# Mutating a nanobody against an F-93 winged-helix protein

The starting design was a 115-residue nanobody, and it had no reliably predicted position on its target, an F-93 winged-helix domain-containing protein from Halobacteria. All structures and binding changes here were computed, not measured.

Target sequence: MALVDERKVQVLDYIHDNEPITGYDIASDKDNDIDYTQSYIYDVLGELEDEGMIEVADREPEGRKRVHYQLTENGRLLLEALDRIDP

Starting nanobody, numbered sequentially rather than by an antibody scheme: QVQLVESGGALVQPGGSLRLSCAASGFAVRDVNVRWYRQAPGKEREWVAGMLRKSGYRSYEDSVKGRFTISRDDARNTVYLQMNSLKPEDTAVYYCNVFDGSWYWGQGTQVTVSS

The predicted pose of the binder on its target:
Amino acid sequence: MALVDERKVQVLDYIHDNEPITGYDIASDKDNDIDYTQSYIYDVLGELEDEGMIEVADREPEGRKRVHYQLTENGRLLLEALDRIDP
Amino acid sequence: QVQLVESGGALVQPGGSLRLSCAASGFAVRDVNVRWYRQAPGKEREWVAGMLRKSGYRSYEDSVKGRFTISRDDARNTVYLQMNSLKPEDTAVYYCNVFDGSWYWGQGTQVTVSS
Repeated sequence: MALVDERKVQVLDYIHDNEPITGYDIASDKDNDIDYTQSYIYDVLGELEDEGMIEVADREPEGRKRVHYQLTENGRLLLEALDRIDP
Repeated sequence: QVQLVESGGALVQPGGSLRLSCAASGFAVRDVNVRWYRQAPGKEREWVAGMLRKSGYRSYEDSVKGRFTISRDDARNTVYLQMNSLKPEDTAVYYCNVFDGSWYWGQGTQVTVSS
């Protein structure tokens, strides 16, 4: 994220609250404020990973072997800088 | 020291109901995302249901939506799977599962739906 993008911040917040978490969980939770298409959510996750804000925590060992994401230190620092989480 | 112990599996007739329990120790169930998987004979283990730790959002595999409900009792440190309108294709060993630094599984509990 070269500049702060509010949609990216919403995804980071949700990951912080529920990590480790899959893109499926983010896209499927109808009660969160992240009301975007599933395709858009996966695009945002890819960008956040490329930017070093999230990382793969692990992959599910069985079934679909979904990827579970968590925040990196940089992702946490960004949320702290935006007063979204405490230091 | 993380431990998960499933119980409640039984033989039931089609259309019946069961409630599975997953007693957890070594961590608080409210601090992790919790999941149920199942494994039918000769098949890979497949995800059935999940519940997110903070939001409490519950998600389900398509074939069980409307029939199964995942829930959590933080005071008893236990996860549940209420299974209604059971079908023969629900026959499987059911496992609860968490990720807390590593993947942890219970031993499983057998559910058999047969007339």

## S55W

S55W was predicted to weaken recognition of the target. It swapped a small CDR2 serine for a bulky aromatic, but neither version docked convincingly, so no contact explained the drop.

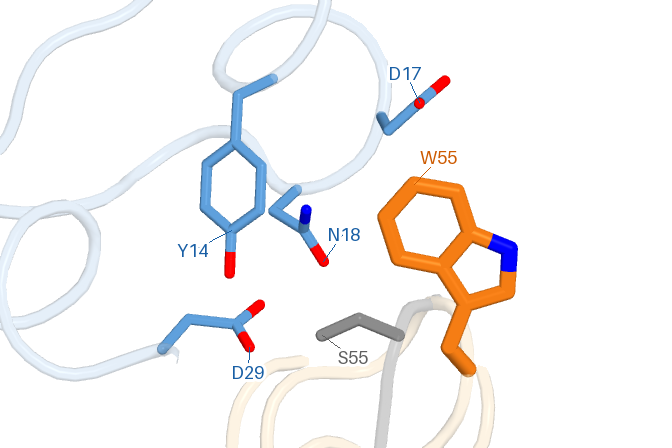
S55W (old side chain gray, new orange) with target residues Tyr14, Asp17 and Asn18 (blue). Dashes in these pictures mark polar contacts in a single prediction; some don't hold up in repeat predictions, and the text doesn't count them.

## R53N + S59L + W103F

With R53N + S59L + W103F, expected binding was worse than at the start. CDR2 lost a charge and a hydroxyl, and CDR3 an indole. Placement stayed uncertain, leaving the cause open.

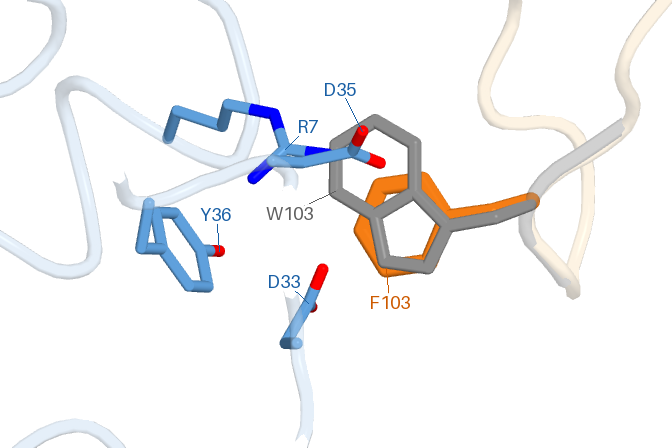
W103F with target Arg7, Asp33 and Tyr36, designs superimposed.

## R35K

For R35K, the model gave improved binding, and this mutant became the current lead. A defined pose appeared, with CDR1's Lys35 forming a salt bridge to target Glu60 and a hydrogen bond to His68. Both side chains are positive, so lysine's smaller tip may simply have fitted better.

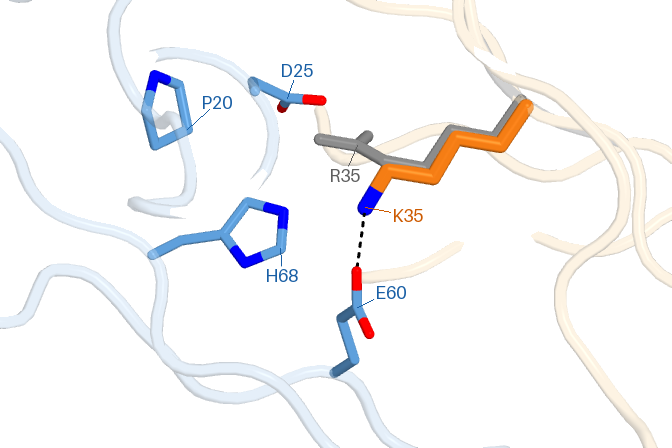
R35K with target Glu60 and His68.

## S55Y + S59K + W103K

The S55Y + S59K + W103K mutant was a far weaker predicted binder than the current lead, with no settled pose. In the lead, CDR3's Trp103 lay against target Asp58 through Pro61 and His68, hydrogen-bonding to Asp58 and the Arg59 backbone. Lysine lacks that broad face, though the two CDR2 mutations may also have hurt.

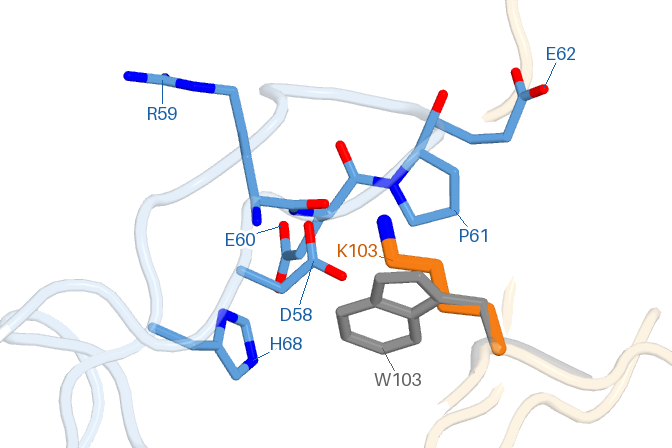
W103K with target Asp58 to Glu62 and His68, designs superimposed.

## K35R + S55Y + Y57I

K35R + S55Y + Y57I sharply reduced predicted recognition, and the pose became uncertain. Besides restoring arginine and enlarging position 55, it removed CDR2's Tyr57, which had rested on target Ser28 and Asp29 and hydrogen-bonded to the Ser28 backbone. The reversion alone could explain some of the loss.

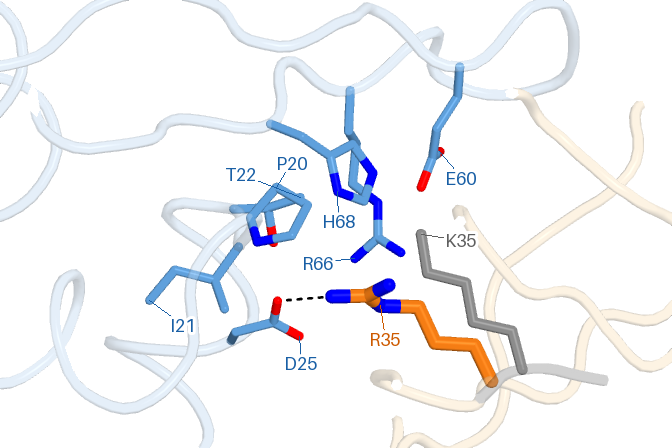
K35R with target Asp25, Glu60 and His68.

## S55R

With S55R alone, expected binding was worse and docking unresolved. Ser55 had hydrogen-bonded to target Asn18 through its backbone, which arginine could also do, so the contacts offered no clear reason.

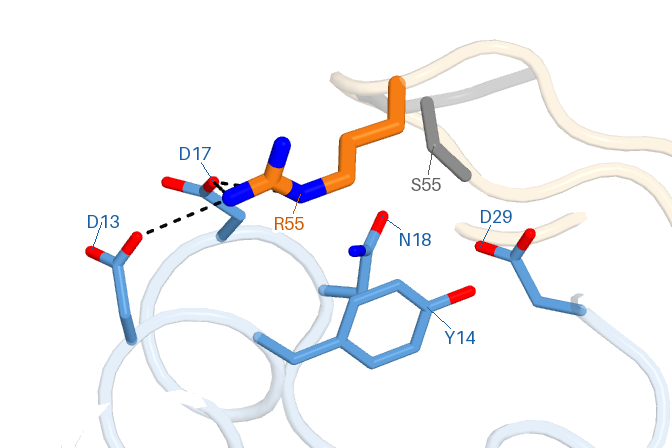
S55R with target Tyr14, Asn18 and Asp29.

## N33L + R53W + K54M

The model gave much poorer binding for N33L + R53W + K54M, and no dependable pose. In the lead, CDR1's Asn33 hydrogen-bonded to the backbone of target Asn18 and Pro20. In CDR2, Arg53 bonded to the target's Glu19 backbone and Lys54 paired with its Asp17. Hydrophobic replacements probably suited this polar helix end badly.

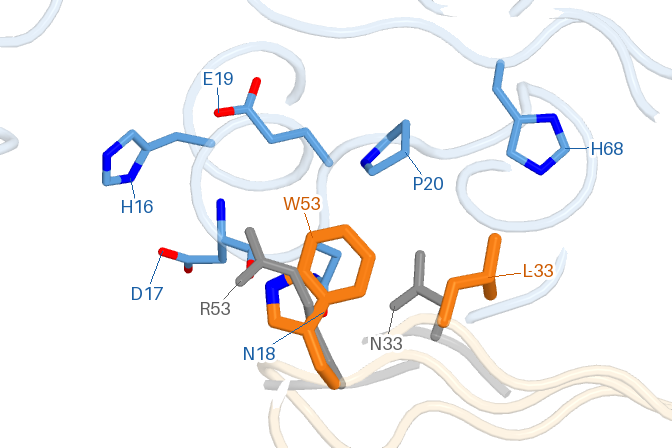
R53W and N33L with target Asn18, Glu19 and Pro20, designs superimposed.

## L52A + R53Q + S59I

The L52A + R53Q + S59I mutant was a much weaker predicted binder and could not be placed reliably. CDR2's Leu52 had nestled against target Tyr14, Asn18, Ile21 and Asp25, a patch alanine may be too small to fill. Ser59 had only grazed target Tyr24 and Asp25, but no mutation was isolated.

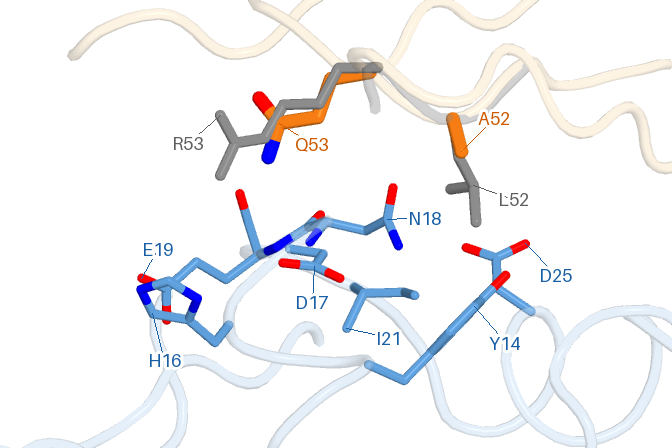
L52A and R53Q with target Tyr14, Asn18 and Ile21, designs superimposed.

## K54N

K54N lowered predicted recognition and left the pose in doubt. Shorter, neutral asparagine could not reproduce Lys54's salt bridge to target Asp17, suggesting that reach or charge mattered here.

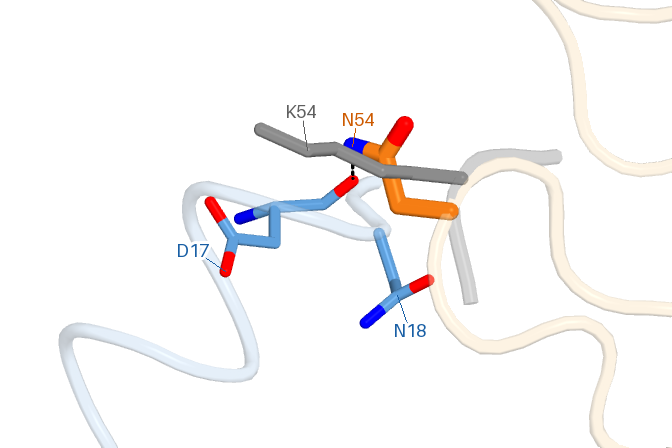
K54N with target Asp17 and Asn18.

## K35R + R53K + W103Y

With K35R + R53K + W103Y, expected binding was far worse, without a clear docking position. Each swap was conservative, but one undid the helpful lysine at 35 and another shrank the ring covering target Asp58 through Pro61.

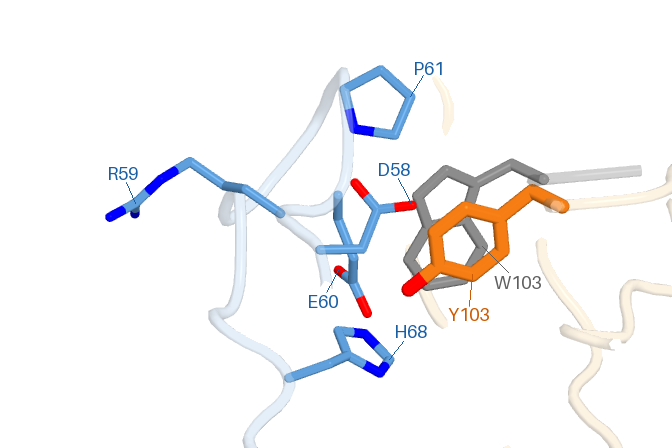
W103Y with target Asp58 to Pro61 and His68.

## N33F

For N33F, the model gave severely impaired binding and no trustworthy pose. Phenylalanine is bulkier and lacks the amide suited to the backbone of target Asn18 and Pro20. As a single mutation, it pointed directly to Asn33's importance.

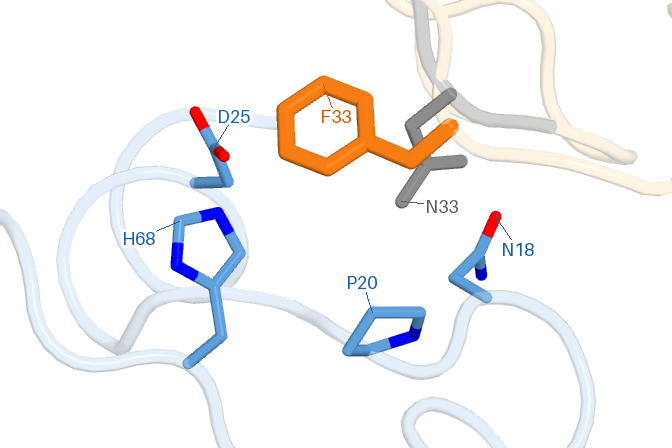
N33F with target Asn18 and Pro20.

## L52V

The L52V mutant was a roughly equivalent predicted binder and was not kept. Valine retained target Asn18, Ile21 and Asp25 but lost Tyr14. Elsewhere, gains and losses seemed to cancel: binder Ser59 gained a hydrogen bond to target Asp25, for example, while binder Ser55 and Tyr57 lost theirs.

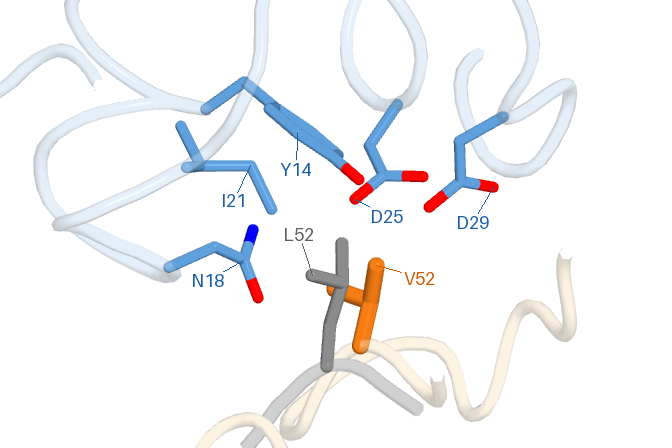
L52V with target Tyr14, Asn18, Ile21 and Asp25.

## R53K + S55R + F99Y

R53K + S55R + F99Y improved predicted recognition and became the current lead. Lys53 kept arginine's contacts with target Asn18 and Glu19, and CDR3's Tyr99 kept phenylalanine's with target Pro20 and Asp58. Arg55 added packing against target Tyr14. Since S55R alone had hurt, the gain apparently depended on its companions.

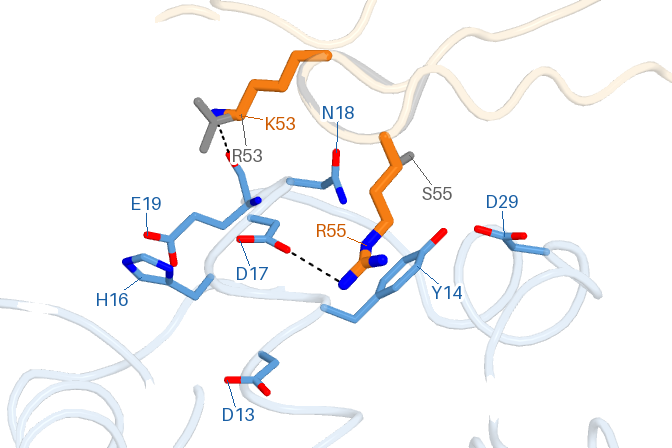
S55R and R53K with target Tyr14, Asn18 and Glu19.

## N33T + K54P + Y57S

With N33T + K54P + Y57S, expected binding fell far below the new lead and the pose was undefined. Threonine shortened the polar reach at 33, and serine removed the ring lying on target Ser28 and Asp29. Proline may also have distorted the backbone that bonded to target Asn18.

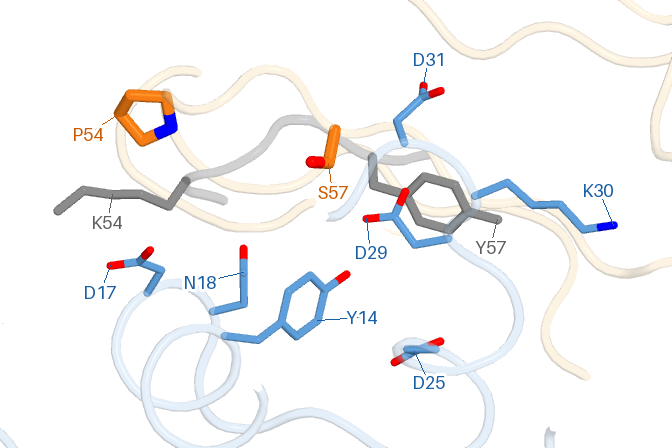
Y57S and K54P with target Asp17, Asn18 and Asp29.

## R55L + Y57N + S59Y

The model gave much weaker binding for R55L + Y57N + S59Y, although the mutant still docked. Leu55 made no lasting contact, and Asn57 held target Asp29 but lost Ser28. Tyr59 gained a hydrogen bond to target Asp25, while binder Lys35 picked up Asp25 and lost His68. The new contacts apparently could not offset the losses.

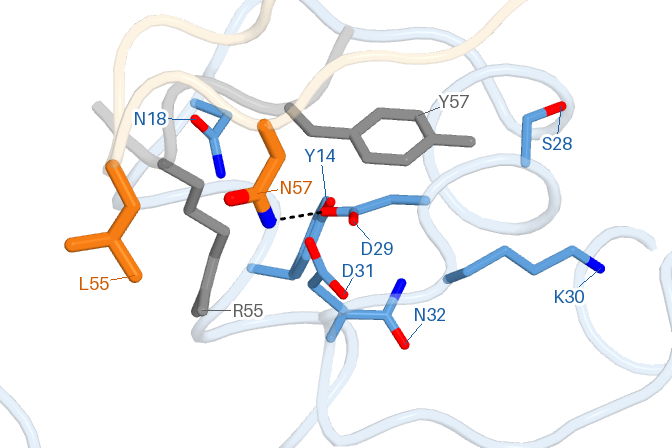
Y57N and R55L with target Tyr14, Ser28 and Asp29.

## N33S + K35S + K53H

The N33S + K35S + K53H mutant was a far weaker predicted binder with no reliable placement. All three side chains stayed polar but shortened, perhaps falling short of the target's Asn18 to Pro20 backbone and Glu60.

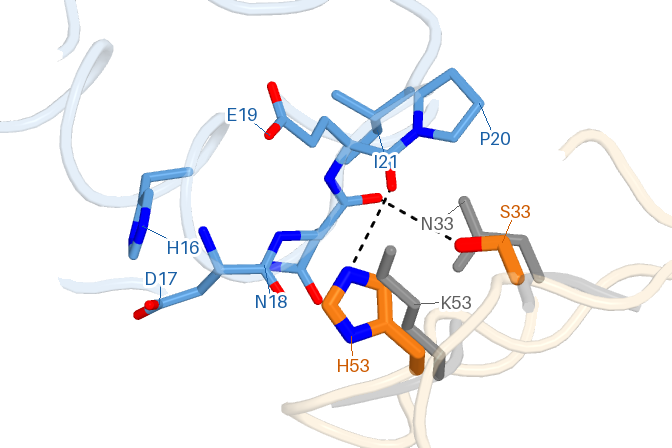
K53H and N33S with target Asn18, Glu19 and Pro20.

## L52N + K54N + R55V

L52N + K54N + R55V greatly reduced predicted recognition and unsettled the pose. It put a polar group against the target's Tyr14 patch and removed two positive charges near an acidic surface. K54N had already hurt alone in an earlier lead.

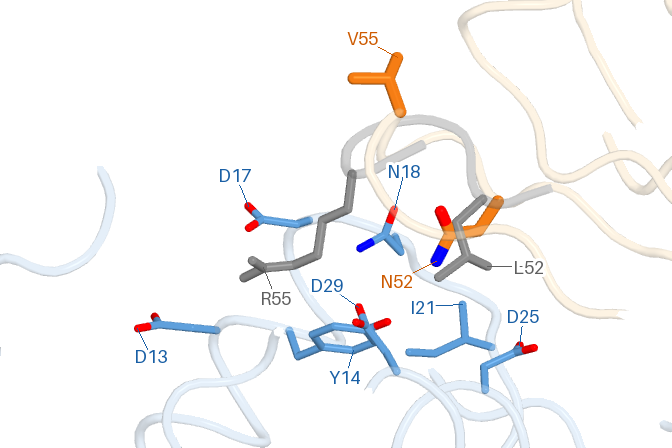
L52N and R55V with target Tyr14, Asp17 and Asp25, designs superimposed.

## V34P + L52V + G56R

With V34P + L52V + G56R, expected binding was far better, and the mutant became the current lead. Val52 touched target Tyr14, Asn18, Ile21 and Asp25, and binder Tyr57 gained Asp25. Yet CDR1's Pro34 made no persistent contact, CDR2's Arg56 only brushed target Asp31, and binder Lys35, Arg55 and Tyr57 each lost a hydrogen bond.

The contacts did not explain so large a gain. L52V alone had been neutral earlier, so loop shape or added charge may have contributed.

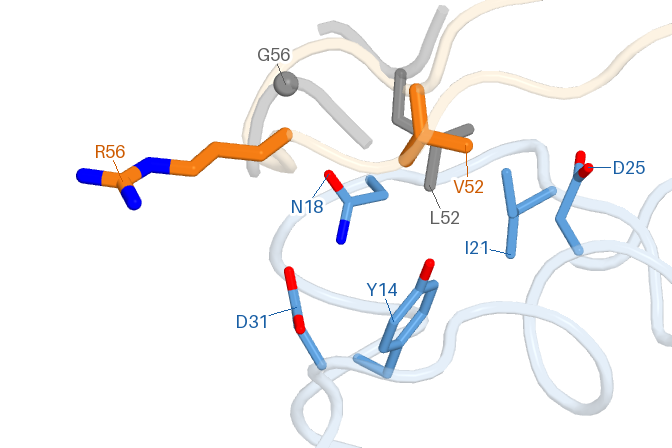
L52V and G56R with target Tyr14, Ile21, Asp25 and Asp31.

## The resulting design

That mutant was the best overall, with a confidently modelled interface and far better predicted binding than the start. It carried V34P + R35K + L52V + R53K + S55R + G56R + F99Y.

Final sequence: QVQLVESGGALVQPGGSLRLSCAASGFAVRDVNPKWYRQAPGKEREWVAGMVKKRRYRSYEDSVKGRFTISRDDARNTVYLQMNSLKPEDTAVYYCNVYDGSWYWGQGTQVTVSS

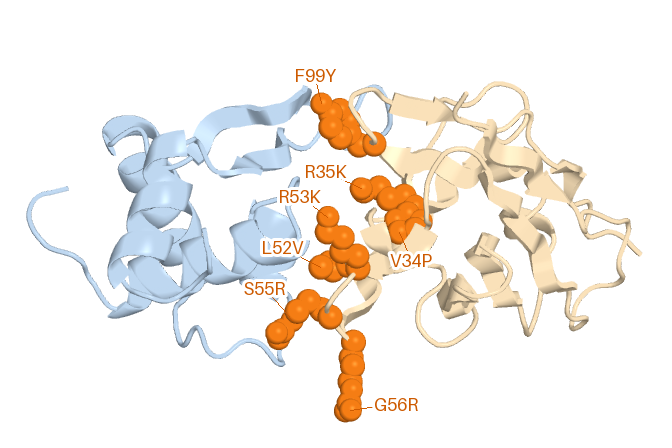
The final complex, with the target pale blue, the binder pale orange and mutated side chains as orange spheres.

## What this target wants

On the target's helical side, the predictions favored a medium-sized aliphatic residue at binder position 52 and long, positive side chains at 53 to 55. In the final design, binder Lys54 lay on target Asp17, Arg55 formed a salt bridge with target Asp29, and Tyr57 covered target Asp25, Ser28 and Asp29. Binder Asn33 supplied an amide for the target's Asn18 and Pro20 backbone.

Around the target's Asp58 to Glu62 stretch, they favored aromatic surfaces: the binder's Tyr99 and Trp103, backed by framework Tyr37 and Trp105 along with Arg45. Lysine was preferred to arginine at binder position 35, although it was not among the final design's main contacts.

The predictions argued against a bulky hydrophobe at 33 and asparagine at 54. Shrinking Tyr57 or Trp103, or stripping positive charge from CDR2 more widely, also accompanied losses, though only in combinations. Arg55, Pro34 and Arg56 were favored only alongside their partner mutations.